Biochemist: How does an antibody cover greasy helical side chains when arginines and carboxylates crowd around them? That is the problem at this site on ribonuclease VapC from Rhizobiaceae.

The target sequence is MIILDTNVVSEPLRKMPSERVLAWLDAQPAEALYLTTITAAEILSGMAIMPDGRRKDTLREALEHLLSTVFRGRILPFDMQAAREFAVISQKAREKGAGVGLADAQIAAIAVATGFSVATRDVTPFTASGLHVINPWTA

The starting Fv, numbered sequentially along each chain, is VH: EVKLDETGGGLVQPGRPMKLSCVASGFDFSDSSINWVRQSPEKGLEWVAQIDTEESDGETYYSDSVKGRFTISRDDSKSSVYLQMNNLRVEDMGIYYCTGYHSGYHYWGQGTSVTVSS VL: DVVMTQTPLSLPVSLGDQASISCRSSQSPRYHFWFIVRRWYLQKPGQSPKVLIYKFYNRASGVPDRFSGSGSGTDFTLKISRVEAEDLGVYFCSQISFFTDTFGGGTKLEIK

Here is the predicted structure of the unmutated complex.
Amino acid sequence: MIILDTNVVSEPLRKMPSERVLAWLDAQPAEALYLTTITAAEILSGMAIMPDGRRKDTLREALEHLLSTVFRGRILPFDMQAAREFAVISQKAREKGAGVGLADAQIAAIAVATGFSVATRDVTPFTASGLHVINPWTA
Amino acid sequence: EVKLDETGGGLVQPGRPMKLSCVASGFDFSDSSINWVRQSPEKGLEWVAQIDTEESDGETYYSDSVKGRFTISRDDSKSSVYLQMNNLRVEDMGIYYCTGYHSGYHYWGQGTSVTVSS
Amino acid sequence: DVVMTQTPLSLPVSLGDQASISCRSSQSPRYHFWFIVRRWYLQKPGQSPKVLIYKFYNRASGVPDRFSGSGSGTDFTLKISRVEAEDLGVYFCSQISFFTDTFGGGTKLEIK
């Protein structure tokens, strides 16, 4: 079971996406791929600030389908177990002087709480937590 | 009422230029990306070009079949979009529609006919 | 390079018949389909195309409930439960990506 970080989920939206990442996504069983509510919030927020037009309308329609149908039952919440793990992760990062972004720490906390792997471009924030981390750009 | 009105079509010889215009009303034109779509008996509906809002730096996109020959532009003060078509070919013949997106709906103009014949 | 294949190209019917129109995308089913949207259009004689179905399955405003869309992946279908005279015309499917639009070749719904 693999949690997709925002950069992995968003790769197909780039004008020149990495063919390696697209191939990696296609090689995975659909039921093995998970989102978090943190990633959902980041993508929805990014869409909300786009100028009106064809691309925003396309993304809105696609995200409604993606979140309600494609990932139905596979969007992991930031719950109390994740909140407890977040406190541990944040403390350890502070002790090491590591700067970890709020969203990355929250996703890492969800991953620790569930025992799932994380797929991401930037592995550094996640490796300190004992997680199995996959970088689809180099996998 | 949202309206998109195309003008500038007609008869043109192969190799010659033509400029199409589209005037919009009934919505905030400056907030909309605008497209040209053409229709022919042989190919049906074919997307031709898009221009984004000036807030998105007016980015332009073209189908491979027209890239390098057609130029899309906009003048928000006149609520207008233009399609400059250079080096026209017989396969460019058809009805050209101006289309836009407003409130999640895809609006189409009535079309202007382009005939390319020697 | 995506091709949308509609079948049939011509669909003769009697009024009151059920009609079914199919559309297939040449793009293989891949997870980056996540950001691709599908629509159906109707073009009546002498008119421009009008949106019929958007958001995969949603009828546009004023579209009767005898129209329904279905399908997933590369394949999707438009059905008309009982054809009326006002339904005659050419039906187009489309696949809309973040960067491009692709249309099907059209299906002419006409009286036998």

Structural biologist: All structures and outcomes here are computed, with none measured experimentally. Each round is compared with the parent sequence, the best design so far.

Biochemist: What does VL Y31E + I36D do in CDR-L1?

Structural biologist: It ranks lower. VL Y31 packs against target L25 and D26. Glutamate makes a backbone hydrogen bond to D26 but leaves L25 and brings like charges together, a plausible cost. VL 36 loses its faint touch on target A62.

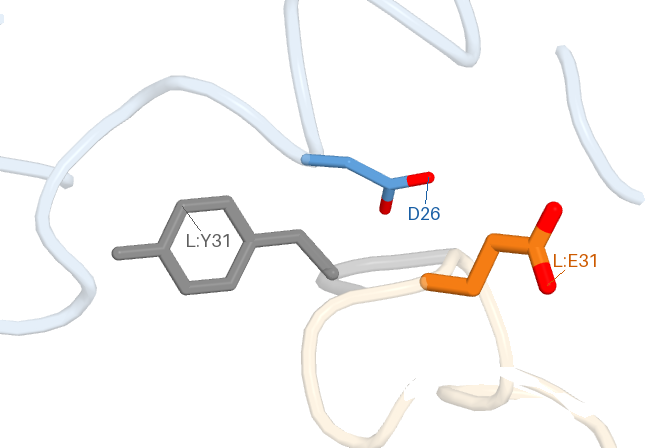
VL Y31E beside target D26, with the old binder overlaid on the new pose, the old side chain gray, the new orange and target residues blue. In every panel, a dashed line is a polar contact in that particular model; some don't hold up in repeat predictions, and the text doesn't count them.

Biochemist: And VH S56N + VL F35L, in CDR-H2 and CDR-L1?

Structural biologist: That is predicted to be harmful. VL F35 spans target P12, L13, L59 and L66, whereas leucine keeps only P12 and L13, suggesting it is too small. VH 56 moves from grazing target P51 to lying against R55.

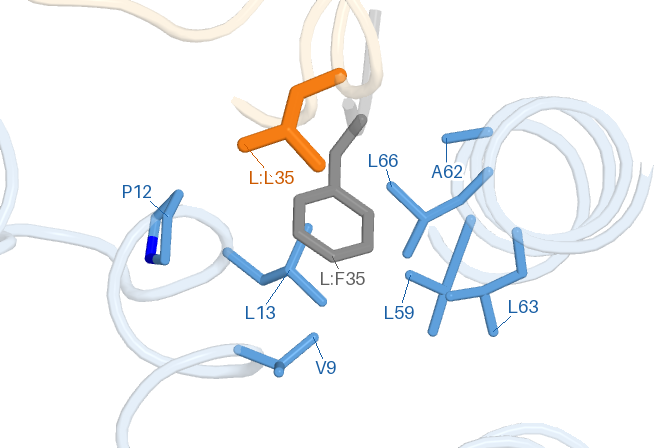
VL F35L with target V9, P12, L13, L59, A62, L63 and L66.

Biochemist: What about VL W34F + F98L, in CDR-L1 and CDR-L3?

Structural biologist: The pair ranks lower. VL W34 sits among target L4, V9, L25, L66 and F71, and the smaller ring misses V9. Leucine at VL 98 trades target M50 for T58 and L59. Poorer hydrophobic filling may be responsible.

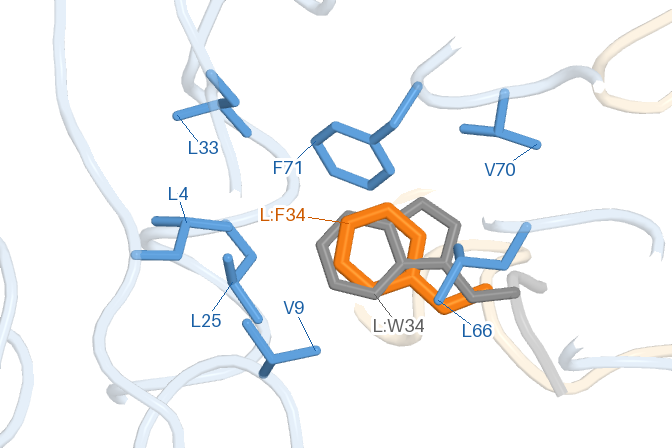
VL W34F among target L4, V9, L25, L33, L66, V70 and F71.

Biochemist: How does VL P29H + D101T fare in those same loops?

Structural biologist: It is predicted to be helpful, and both mutations enter the parent sequence. VL P29 has no lasting contact, while histidine packs against target D26 and hydrogen-bonds to it. Threonine at VL 101 replaces a salt bridge to target R54 with a hydrogen bond, so that charge pair appears dispensable. Either mutation could supply the gain.

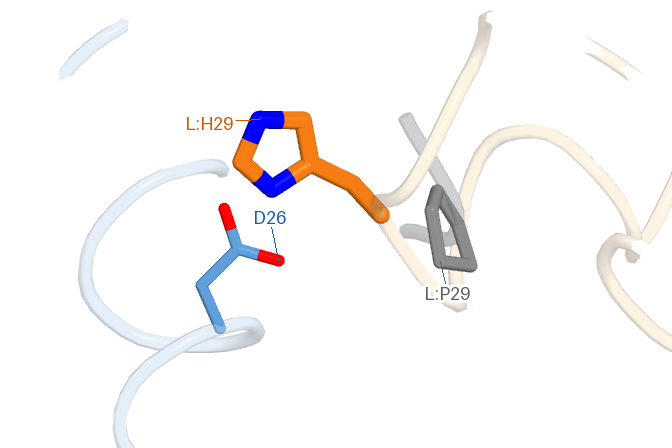
VL P29H beside target D26.

Biochemist: Next is VH D52W + VL Y57H, in CDR-H2 and CDR-L2.

Structural biologist: This ranks far lower. In the parent sequence, VH D52 nestles against target G53 and R54, hydrogen-bonding to the R54 backbone. Tryptophan gives that up to rest on R55, perhaps for lack of room. VL 57 also loses its packing on target H65.

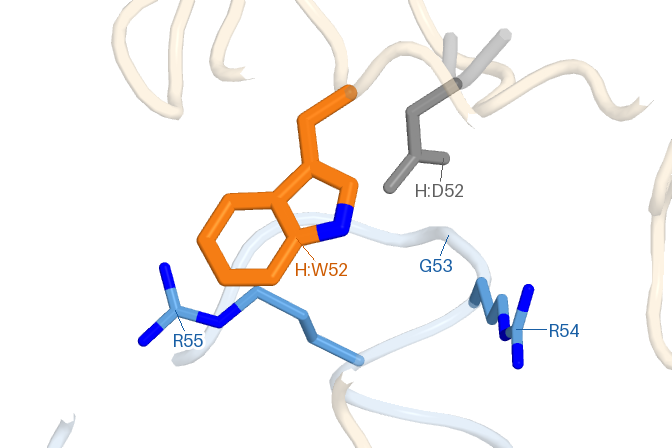
VH D52W with target G53, R54 and R55.

Biochemist: What comes of VH S56M + VL F98Y?

Structural biologist: The prediction is that it is harmful. VH S56 hydrogen-bonds to the backbone of target D52, while methionine instead packs against P51 and R55. Tyrosine at VL 98 reaches target M50 but leaves T58 and L59. Either loss could matter.

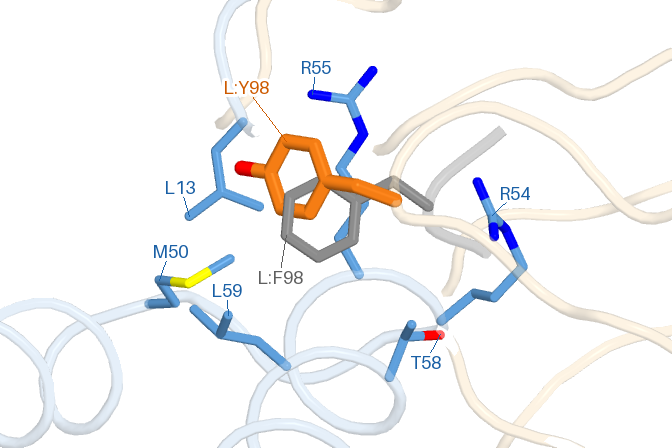
VL F98Y with target L13, M50, R54, R55, T58 and L59.

Biochemist: And VH Y101L + VL Y57H, which reaches into CDR-H3?

Structural biologist: It is predicted to be harmless, ranking about level, so the parent sequence stays. VH Y101 packs on target D57 and hydrogen-bonds to E61, whereas leucine only brushes D57. VL 57 again leaves target H65. These contacts seem expendable, though new bonds from VL R30 to target D26 may compensate.

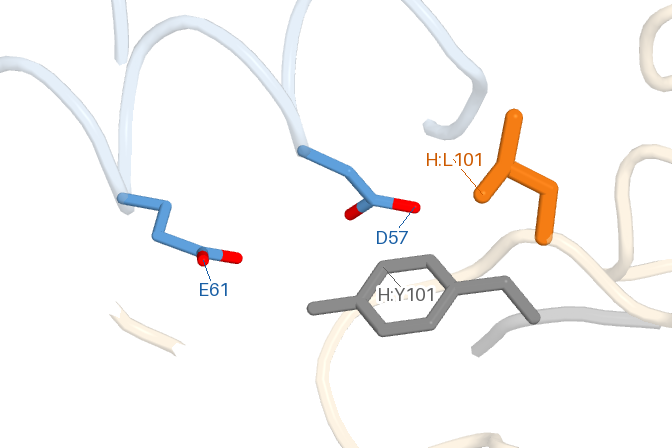
VH Y101L with target D57 and E61.

Biochemist: What happens with VH E55A + VL Y57S?

Structural biologist: The ranking is essentially unchanged, and neither is kept. Alanine in CDR-H2 removes a like charge near target D52, but also most of the packing on P51 and D52, so the effects may cancel. Serine at VL 57 loses target H65.

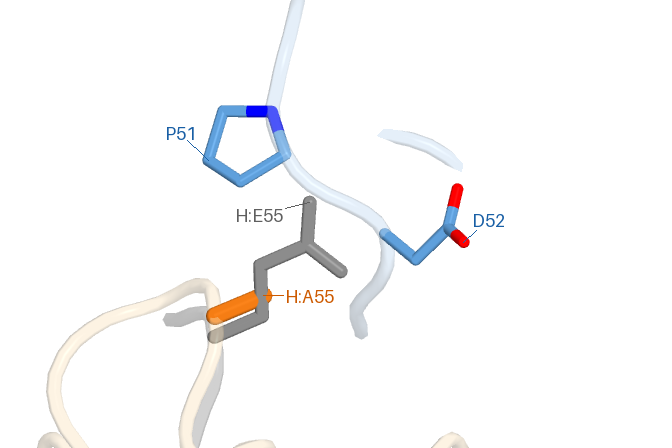
VH E55A beside target P51 and D52.

Biochemist: How about VH Q50Y + VL V37F, in CDR-H2 and CDR-L1?

Structural biologist: It is predicted to be very harmful. VH Q50 normally hydrogen-bonds to target R54, and VL V37 fits against target T58, E61 and A62. The rings may crowd these spots, but the mutant cannot be placed reliably, so its contacts offer no explanation.

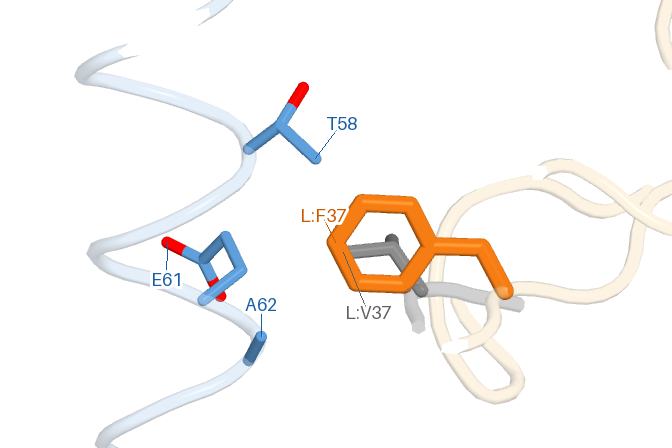
VL V37F with target T58, E61 and A62.

Biochemist: And VH D52W + VL I36E?

Structural biologist: That ranks much lower, again without a trustworthy binding geometry. VL I36 only skims target A62 in the parent sequence. Both pairs containing VH D52W fall steeply, which casts suspicion on tryptophan without isolating it.

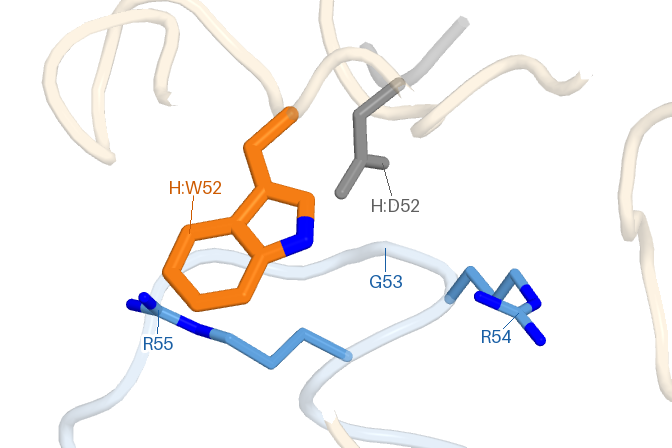
VH D52W alongside target G53, R54 and R55.

Biochemist: What does VL H32V + S97N do, in CDR-L1 and CDR-L3?

Structural biologist: It ranks far higher, and both mutations join the parent sequence. VL H32 has no stable partner, but valine packs against target L22. VL H29 now also reaches L22 and hydrogen-bonds to target E19. Asparagine at VL 97 keeps serine's backbone bond to target R54. Better coverage of the hydrophobic L22 is a plausible reason, though the mutations are not separated.

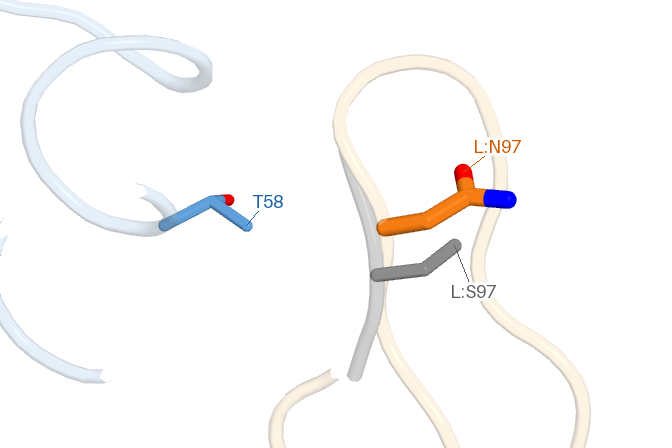
VL S97N near target T58.

Biochemist: Then VL W34A + T101E?

Structural biologist: This is predicted to be strongly harmful. VL W34 contacts target L4, V9, L33, L66 and F71, while alanine merely grazes the helix around L66, probably leaving hydrophobic surface unfilled. Glutamate at VL 101 loses the hydrogen bond to target R54 and forms no salt bridge. VH D52 also loses hold of R54.

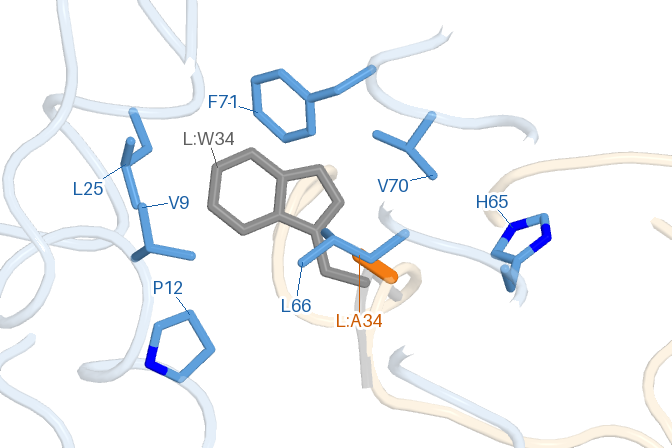
VL W34A with target V9, P12, L25, H65, L66, V70 and F71.

Biochemist: How does VH G104Y + VL Y31L compare, in CDR-H3 and CDR-L1?

Structural biologist: It ranks far lower. VL Y31 now packs against target L25, D26, A30 and L33 and hydrogen-bonds to the Q28 and A30 backbones. Leucine touches just P12 and L25, without those bonds. Tyrosine at VH 104 reaches target E61 and E64, where glycine has no steady contact.

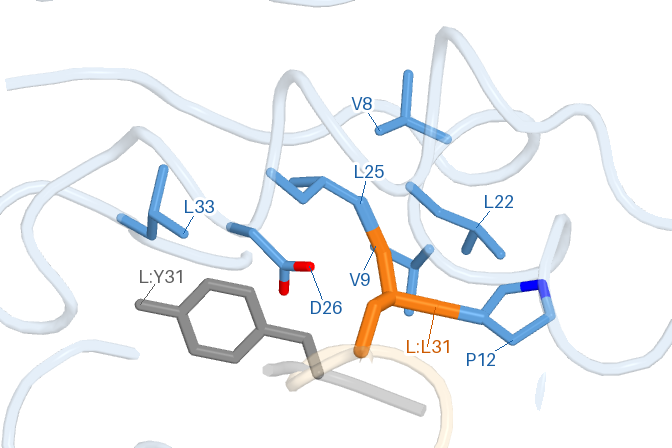
VL Y31L with target V8, V9, P12, L22, L25, D26 and L33.

Biochemist: And VH G104Y + VL I96S, with the second mutation in CDR-L3?

Structural biologist: That too is predicted to be very harmful. The tyrosine packs on target R60 and E61 and hydrogen-bonds to E64, while either residue at VL 96 scarcely meets target R54 and T58. The contacts do not explain the drop. Glycine may permit a loop shape that tyrosine disturbs.

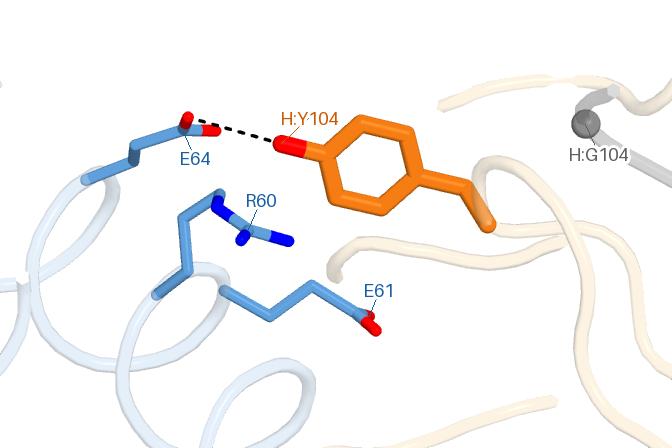
VH G104Y with target R60, E61 and E64, the old binder overlaid on the new pose.

Biochemist: What about VH S56N + VL F98L?

Structural biologist: The combination ranks lower. Asparagine at VH 56 swaps the bond to the target D52 backbone for packing on P51, and leucine at VL 98 loses target T58. VH D52 also leaves target G53 and R54, suggesting that CDR-H2 sits less well.

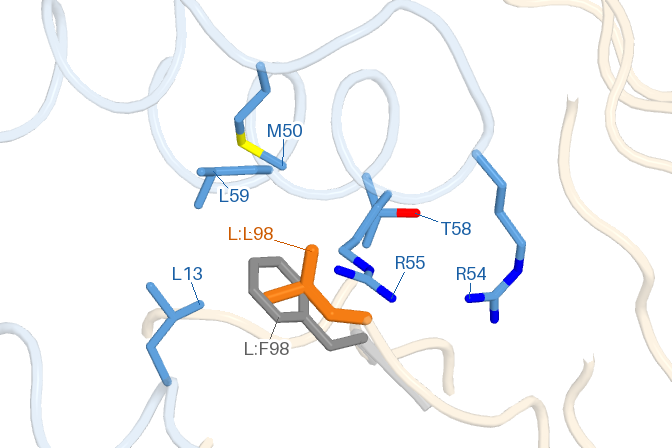
VL F98L with target L13, M50, R54, R55, T58 and L59.

Biochemist: And VL V37W + Y57H?

Structural biologist: It is predicted to be severely harmful. Tryptophan at VL 37 keeps target T58 but loses E61, VL 57 leaves target H65, and VH D52 loses target R54. Since VL Y57H is tolerated in another pair, bulk at VL 37 is the likelier cause.

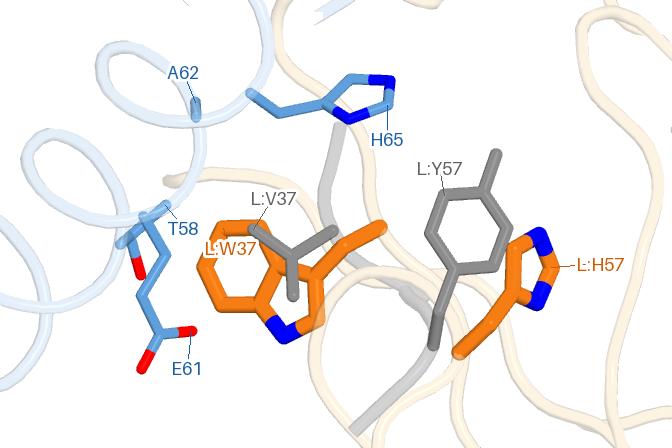
VL V37W + Y57H with target T58, E61, A62 and H65.

Biochemist: Which design is best overall?

Structural biologist: The one carrying VL P29H + H32V + S97N + D101T, with VH unchanged. It ranks far higher than the start, and its interface is predicted with confidence.

Its sequence is VH: EVKLDETGGGLVQPGRPMKLSCVASGFDFSDSSINWVRQSPEKGLEWVAQIDTEESDGETYYSDSVKGRFTISRDDSKSSVYLQMNNLRVEDMGIYYCTGYHSGYHYWGQGTSVTVSS VL: DVVMTQTPLSLPVSLGDQASISCRSSQSHRYVFWFIVRRWYLQKPGQSPKVLIYKFYNRASGVPDRFSGSGSGTDFTLKISRVEAEDLGVYFCSQINFFTTTFGGGTKLEIK

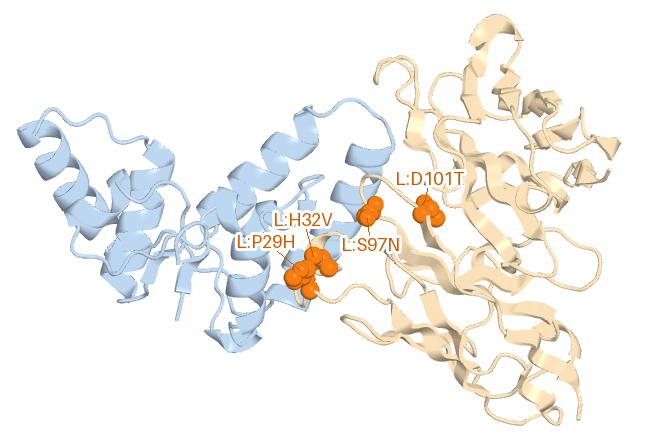
The whole final complex, with the target pale blue, the binder pale orange and side chains that differ from the start as orange spheres.

Biochemist: So what does this target want from a binder?

Structural biologist: The predictions favor large aromatics on its hydrophobic patch: VL W34 against target L4, V9, L66 and F71, with VL F35 and F98 over target L13 and L59. Beside them, VL Y31 offers both packing and a hydroxyl, VL H29 bonds to target E19 and D26, and a small hydrophobic VL V32 covers target L22.

Target R54 is held by compact polar residues, VH Q50, VH D52 and VL T101, and by backbone bonds from CDR-L3, while VH S56 bonds to the neighboring target D52. Salt bridges pair VH E59 with target R55, and VL R39 and K55 with target E61 and E64. VH E55, VH Y101 and VL Y57 look more forgiving.

With the caveat that all mutations come in pairs, the predictions favor keeping the aromatics at VL 31, 34, 35 and 98, keeping carboxylates away from target D26, and avoiding bulky rings at VH 50, 52 and 104 and VL 37.